# A nanobody against a folate pathway diphosphokinase

The surface this nanobody covers is a patchwork of helices, loops and a bit of strand, with acidic side chains lying among aromatic and aliphatic ones. It belongs to 2-amino-4-hydroxy-6-hydroxymethyldihydropteridine diphosphokinase from an unclassified Candidatus Peregrinibacteria organism. All structures and binding outcomes here are computed predictions, and none is measured.

Target sequence: MIYYLGLGTNLGDKELNLKNAIFELGKKAKILKKSSIYYSKPMGPKNQEDFLNMAVKIEADLEPLALLEFVKKLEKEMGRIKIKKWGPRIIDIDILFVEGKEKRKKKKEIFDGGEKLIIPHKGILEREFVLYPLEEIAPGLIAEFFNEKWEEIIKKAKYKVDLSQTKAII

Starting nanobody: QVKLEESGGGLVQAGGSLRLSCAASGRISDTHIMGWFRQTPGKERELVAAIFWNSPATHYADSVKGRFTISRDNAKSTVYLQMNSLKPEDTAVYYCAAVDSSGNWAYWGPGTQVTVSS

The predicted pose of the binder on its target:
Amino acid sequence: MIYYLGLGTNLGDKELNLKNAIFELGKKAKILKKSSIYYSKPMGPKNQEDFLNMAVKIEADLEPLALLEFVKKLEKEMGRIKIKKWGPRIIDIDILFVEGKEKRKKKKEIFDGGEKLIIPHKGILEREFVLYPLEEIAPGLIAEFFNEKWEEIIKKAKYKVDLSQTKAII
Amino acid sequence: QVKLEESGGGLVQAGGSLRLSCAASGRISDTHIMGWFRQTPGKERELVAAIFWNSPATHYADSVKGRFTISRDNAKSTVYLQMNSLKPEDTAVYYCAAVDSSGNWAYWGPGTQVTVSS
Repeated sequence: MIYYLGLGTNLGDKELNLKNAIFELGKKAKILKKSSIYYSKPMGPKNQEDFLNMAVKIEADLEPLALLEFVKKLEKEMGRIKIKKWGPRIIDIDILFVEGKEKRKKKKEIFDGGEKLIIPHKGILEREFVLYPLEEIAPGLIAEFFNEKWEEIIKKAKYKVDLSQTKAII
Repeated sequence: QVKLEESGGGLVQAGGSLRLSCAASGRISDTHIMGWFRQTPGKERELVAAIFWNSPATHYADSVKGRFTISRDNAKSTVYLQMNSLKPEDTAVYYCAAVDSSGNWAYWGPGTQVTVSS
């Protein structure tokens, strides 16, 4: 299955956190594409550092709920430092999109297995720090799935990036 | 390497329009985002508009939304900035810029002056 994941961090060595998350993902999945790193201001408490966000395209032989369990475990293992609610984070890993083996079309799905997973991720259209990395690695994916022009999608976004700053992950 | 050169700047009255052009040459495939920055004396450069080279995706600063339109012509390797309803506060040197393969804004044109008179 093909998945698109969002990665975010605003605590510690932020670039290293992203590198480590990608390395750990690579143990269970093939990393097909990585976006640049995008910068955004924190949305919660003002005493937080800036967020770094990126997107990755992966291929994994895991069902969506199994992947969710894996990424949540990885977040906990990396985030052993106690943080405030809505506060700084070592790493966030979100499942943004999933593609079926035989289908090109993306669908909004709710998986029923005791945990709820909504794909596409509910926050996608509000978050420039998801929209821009995804557009970099999957041009036209968002517009096609939501059947809407980019201009209209980006008007609705509430959470901004600073596009004057971008950086590749090495 | 990407080389950028702006044209179309000049003097215009408030409420008027200008169209800036940025001719790109060299390894354009090294960039995924191109854009326009502007700078007034004593201030930092600010991103005005950006466009993805391989997607219709665009971005605008809040101060120019609804008035400025960024576009591109891949066959001519050219990016445009259509500036309508110009205001005196739009007066600046406008720079075309491109992101390199490392994701940094590394390629810059020499800049073109836009002056909006009251």

Numbering runs sequentially along each chain, without an antibody scheme. Substitutions are always in the nanobody, and each mutant is compared with the parent, meaning the best design so far.

## The three CDR loops

What happens when Asn54Arg in CDR2 is paired with Asn104Gln in CDR3? The mutant is expected to enhance affinity, and it becomes the parent. Arg54 only grazes target Pro139, as the asparagine did, while Gln104 keeps a light touch on target Thr166 and loses that on Lys167. Elsewhere, the backbone of nanobody Thr58 gains a hydrogen bond to target Tyr132. The benefit may be indirect, and neither substitution can be credited alone.

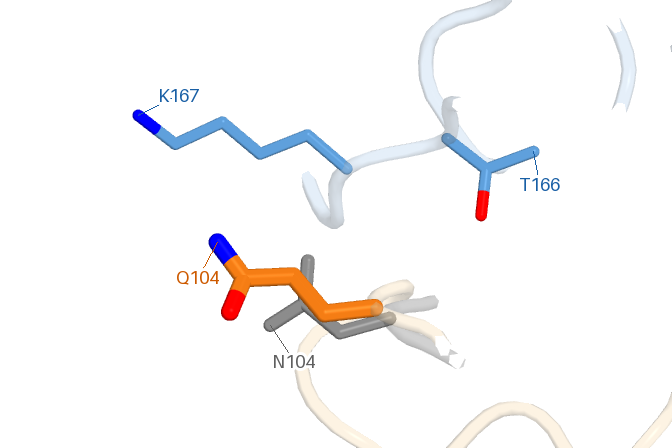
Asn104Gln near target Thr166 and Lys167, with the old side chain gray, the new one orange and target residues blue. These views use one predicted model apiece and draw its polar contacts as dashes; only those that persist from model to model count as bonds in the text.

How does this parent take Thr58Pro in CDR2 with Val99Glu in CDR3? Affinity is expected to fall sharply, and the model cannot place the mutant reliably. In the parent, the Thr58 backbone hydrogen-bonds to target Tyr132 and Trp150, and Val99 brushes target Thr166. Proline could distort that backbone, and glutamate adds negative charge to a nanobody facing an acidic helix. Either might be responsible.

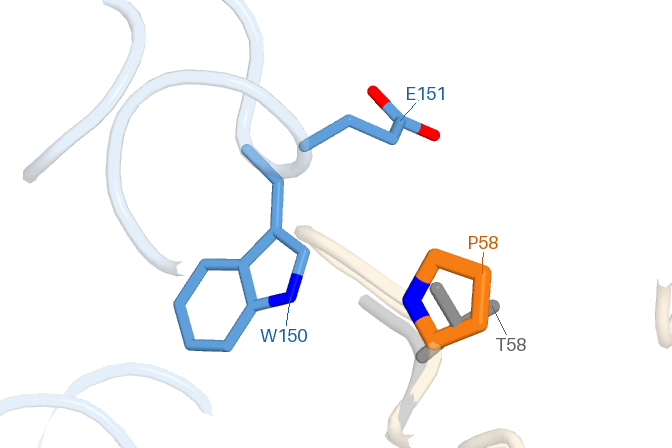
Thr58Pro, overlaid on the parent's pose, near target Trp150 and Glu151.

What about Ile33Pro in CDR1 together with Ala57Met in CDR2? A large reduction in affinity is predicted, with no trustworthy bound arrangement. Ile33 hardly reaches target Tyr38, but proline might reshape its loop. Ala57 rests against target Glu135 and Trp150, where methionine may need more room than is available.

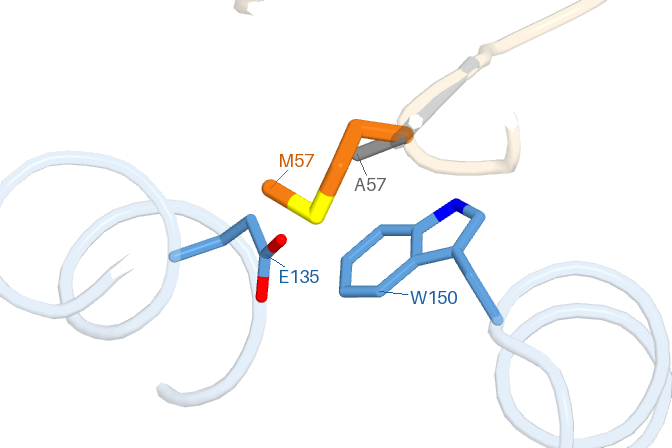
Ala57Met, overlaid on the parent's pose, near target Glu135 and Trp150.

What does Val99Lys do by itself in CDR3? Expected affinity is essentially unchanged, so the parent stays. The lysine trades a faint contact with target Thr166 for one with Leu163 and finds no charged partner. Backbone-mediated hydrogen bonds disappear between nanobody Thr58, Ser102 and Trp105 and target Tyr132, Ala168 and Ser164, respectively, suggesting that these are individually dispensable.

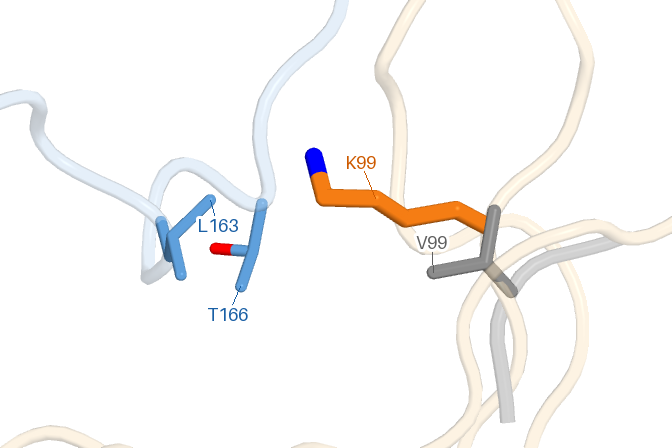
Val99Lys near target Leu163 and Thr166.

## CDR2 and its neighbors along the target helices

How do Phe52Met and Ser55Thr in CDR2 fare alongside Gly103Leu in CDR3? This mutant is expected to reduce affinity greatly, and its position on the target is uncertain. The parent's Phe52 lies against target Tyr132, Glu135 and Glu136, offering a broad ring that methionine cannot reproduce. Ser55 hydrogen-bonds to target Glu135 beside Pro139, and the Gly103 backbone bonds to target Thr166. With all three altered, the cause cannot be singled out.

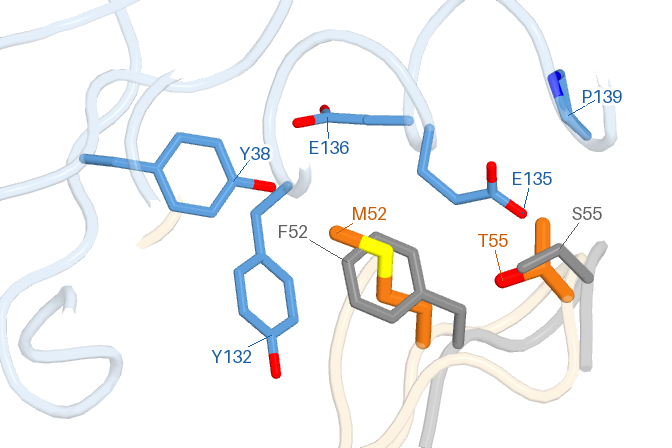
Phe52Met and Ser55Thr near target Tyr38, Tyr132, Glu135, Glu136 and Pro139.

What follows from Thr58Leu alone? The prediction is a steep loss of affinity, without a dependable pose. Thr58 reaches target Tyr132 and Trp150 through its backbone, which leucine also has, so the contacts do not explain the loss. Perhaps the small, polar threonine helps CDR2 keep its shape.

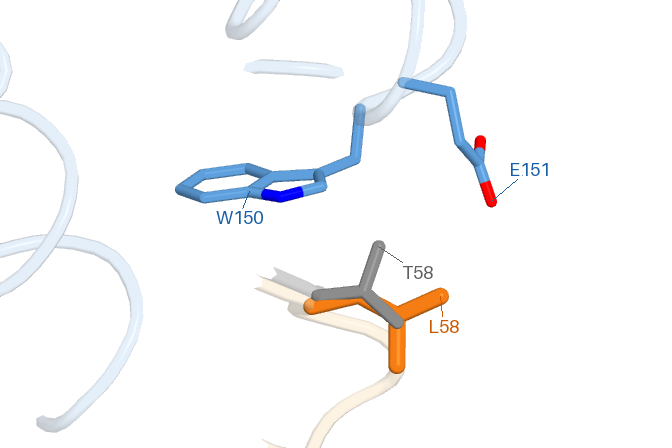
Thr58Leu near target Trp150 and Glu151.

And if the only substitution is Ser55Asn? It is expected to reduce affinity drastically, leaving no credible complex. Serine fits against target Glu135 and Pro139 while hydrogen-bonding to the glutamate. Asparagine can donate hydrogen bonds too, but it is larger and holds its donor farther out. The site therefore seems to select for size and geometry as well as polarity.

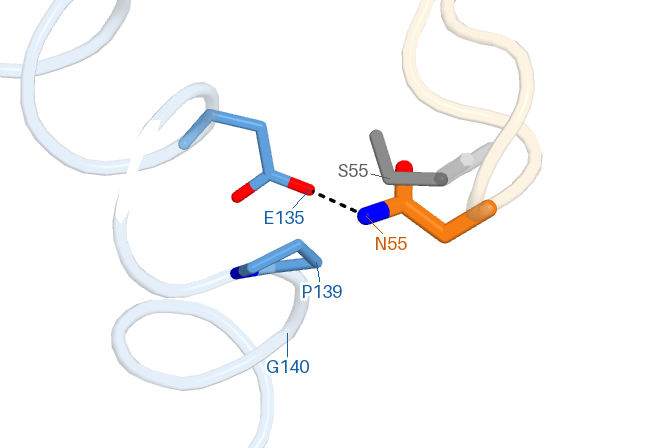
Ser55Asn near target Glu135, Pro139 and Gly140.

What comes of combining Ser55Asn with Gly103Arg? Predicted affinity is again far below the parent's, and the binding mode is unresolved. The substitutions disturb the residues bonded to target Glu135 and Thr166. Since Ser55Asn is enough to produce such a loss, we learn only that Arg103 does not rescue it.

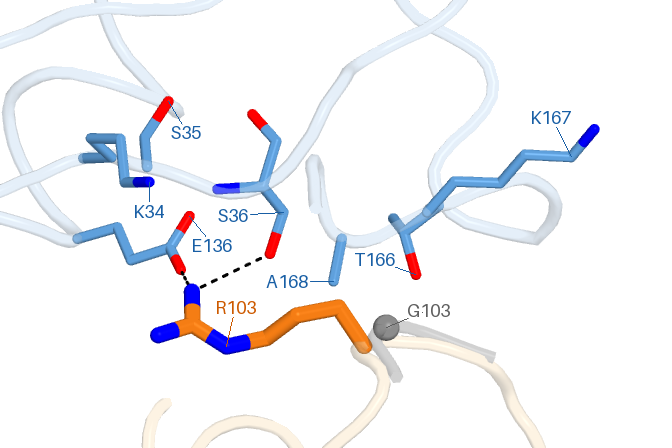
Gly103Arg near target Ser36, Glu136, Thr166, Lys167 and Ala168.

Where do Phe52Pro, Thr58Val and Val99Thr lead together? They are expected to reduce affinity severely, and no convincing pose emerges. Proline removes the ring that covers target Tyr132, Glu135 and Glu136. Valine keeps the shape of Thr58 but lacks its hydroxyl, while position 99 had only a glancing contact with target Thr166. The CDR2 substitutions are plausible suspects, though neither is isolated.

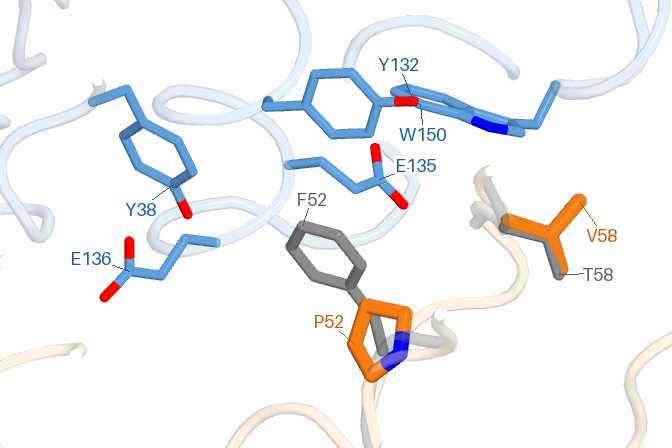
Phe52Pro and Thr58Val, overlaid on the parent's pose, near target Tyr132, Glu135, Glu136 and Trp150.

## CDR1 and CDR3 around target Glu136

How does Val99Lys behave in the company of Thr31Val and His32Leu in CDR1? The trio is expected to enhance affinity and is carried forward as the parent. Val31, like the threonine, makes no lasting contact, and Leu32 only skims target Glu136, against which histidine had rested. Lys99 now forms a salt bridge with that glutamate, hydrogen-bonds to target Ser36 and Tyr38, and lies along Thr166. Nanobody Arg54 also settles onto target Pro139, while Thr58 loses its bond to target Tyr132.

Because Val99Lys alone made no predicted difference, context matters. One reading is that replacing His32 opens the lysine's route to the carboxylate, although a role for Val31 cannot be excluded.

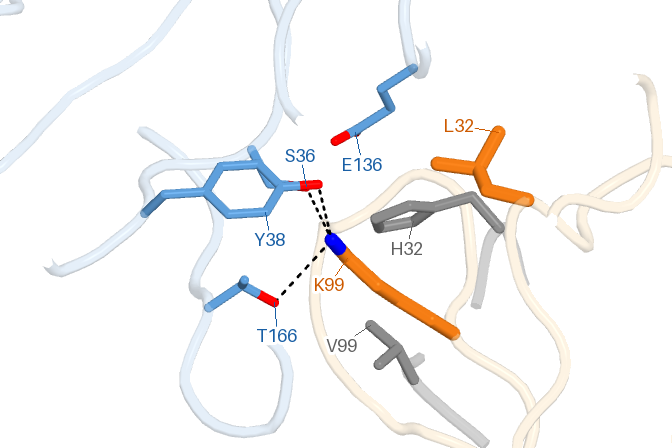
Val99Lys and His32Leu near target Ser36, Tyr38, Glu136 and Thr166.

What does the new parent make of Leu32Phe, Ala57Pro and Ser102Thr, one in each CDR? A major drop in affinity is expected, and the mutant cannot be positioned with confidence. Leu32 lightly touches target Glu136, as Ser102 does target Lys167 and Ala168. Phenylalanine might crowd the salt bridge, or proline might bend CDR2 where Ala57 meets target Glu135 and Trp150. The combination leaves this open.

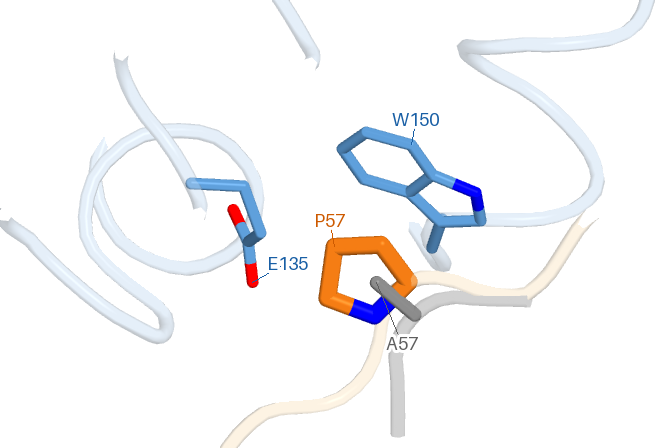
Ala57Pro, overlaid on the parent's pose, near target Glu135 and Trp150.

## Loop positions across the footprint

What is the effect of Thr58Gln? It is expected to reduce affinity, though less drastically than leucine did in the earlier parent. Gln58 preserves the backbone hydrogen bond to target Trp150, but nanobody Arg54 no longer sits firmly on target Pro139. This again suggests that the side chain at 58 influences how CDR2 lies.

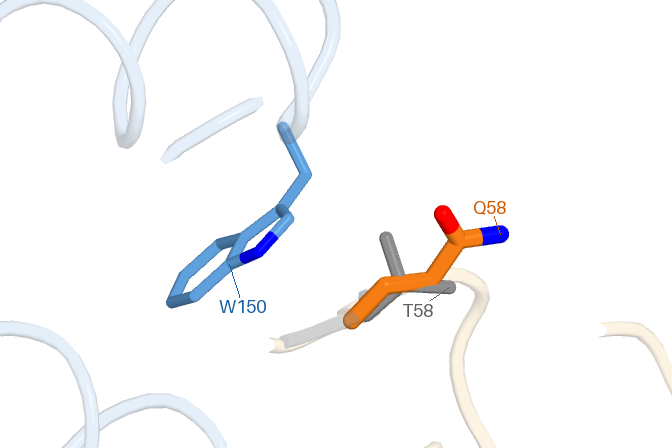
Thr58Gln near target Trp150.

What does Pro56Gly bring to the CDR2 turn? This substitution is expected to enhance affinity, and the mutant takes over as parent. Neither residue makes steady contact with the target, so the contacts offer no explanation. Glycine allows backbone angles that proline forbids, which may let neighboring Ser55 and Ala57 sit with less strain.

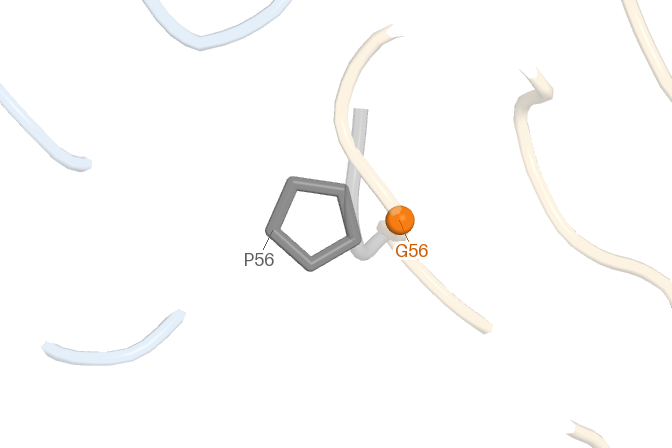
Pro56Gly, with no target residue close enough to be drawn.

And Arg54Gly, in the same turn? Affinity is expected to stay about level, and Arg54 is retained. Snug contact with target Pro139 dwindles to a passing touch. That contact apparently contributes little, or the added flexibility makes up for it.

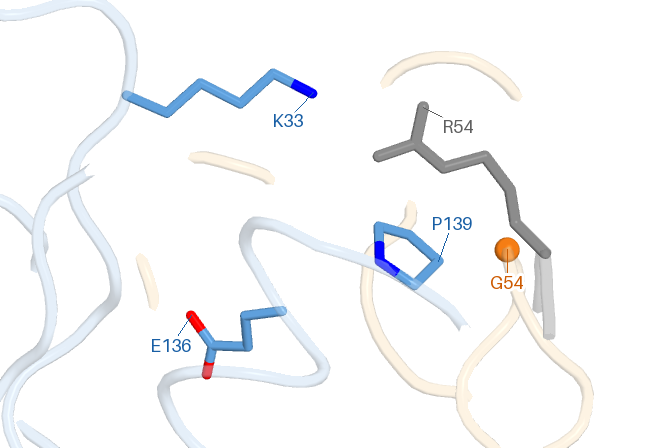
Arg54Gly near target Lys33, Glu136 and Pro139.

How does Phe52Ile fare with Ser101Val in CDR3? The pair is expected to reduce affinity markedly, with no reliable docked structure. Ser101 has no persistent target contact, whereas Phe52 spans target Tyr132, Glu135 and Glu136. Isoleucine is hydrophobic but branched, and may cover that surface poorly. Every mutant lacking Phe52 shows a large predicted loss, although each carries other substitutions too.

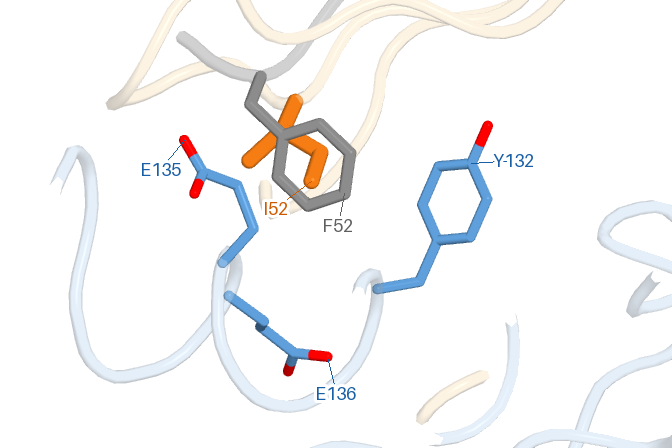
Phe52Ile near target Tyr132, Glu135 and Glu136.

What does Gly103Leu do on its own? No appreciable change in affinity is expected, and the parent is kept. Glycine here just brushes target Ser36, Thr166, Lys167 and Ala168. Leucine nestles against Ser36 and Ala168, and nanobody Phe52 gains contact with target Leu163, yet the extra packing brings no predicted benefit. This tolerance hints that the earlier mutant containing Leu103 suffered from its CDR2 substitutions, though the parent has changed since.

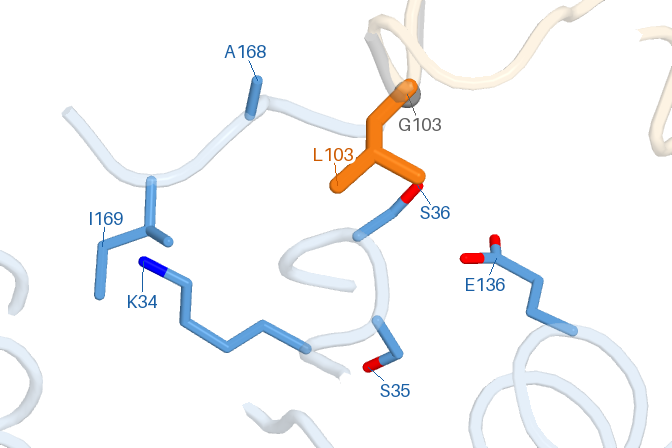
Gly103Leu near target Ser36, Glu136, Ala168 and Ile169.

## What the target asks of a binder

The best design overall carries Thr31Val, His32Leu, Asn54Arg, Pro56Gly, Val99Lys and Asn104Gln. It is expected to enhance affinity greatly over the starting nanobody, and its interface is modelled with confidence.

Final nanobody: QVKLEESGGGLVQAGGSLRLSCAASGRISDVLIMGWFRQTPGKERELVAAIFWRSGATHYADSVKGRFTISRDNAKSTVYLQMNSLKPEDTAVYYCAAKDSSGQWAYWGPGTQVTVSS

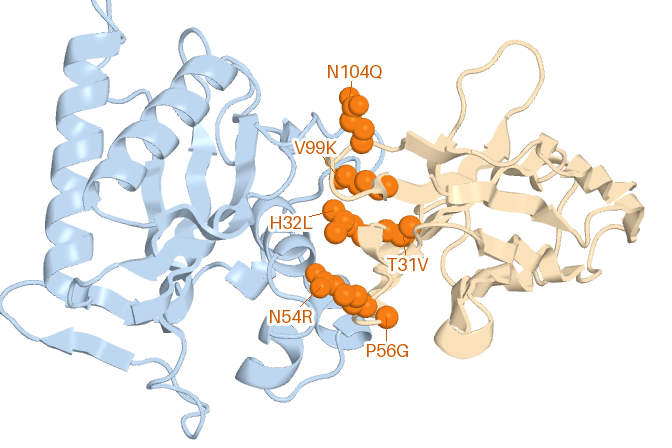
The final complex, with the target pale blue, the nanobody pale orange and side chains that differ from the start as orange spheres.

The predictions favor a closely fitted CDR2: an aromatic Phe52 over target Tyr132, Glu135 and Glu136, a small Ser55 hydroxyl for Glu135, and compact Ala57 and Thr58 beside target Trp150. The evidence is direct for Ser55 and Thr58, and rests on combined substitutions for Phe52 and Ala57. Glycine is preferred to proline at 56.

In CDR3, they favor a long, positive Lys99 that pairs with target Glu136 and hydrogen-bonds to Ser36 and Thr166, when accompanied by Val31 and Leu32. Nanobody His59 bonds to target Tyr132, while hydrophobic Phe37, Leu47 and Trp105 cover the target's Leu163–Ser164 stretch. These supporting residues are never varied, nor is nanobody Lys65, which remains near the like charge of target Lys160.

Positions 54 and 103 appear tolerant of size changes. The predictions argue against enlarging Ser55, replacing Thr58 or giving up the Phe52 ring, and they counsel caution with new prolines in CDR1 or CDR2, since every mutant that adds one is expected to lose much of its affinity.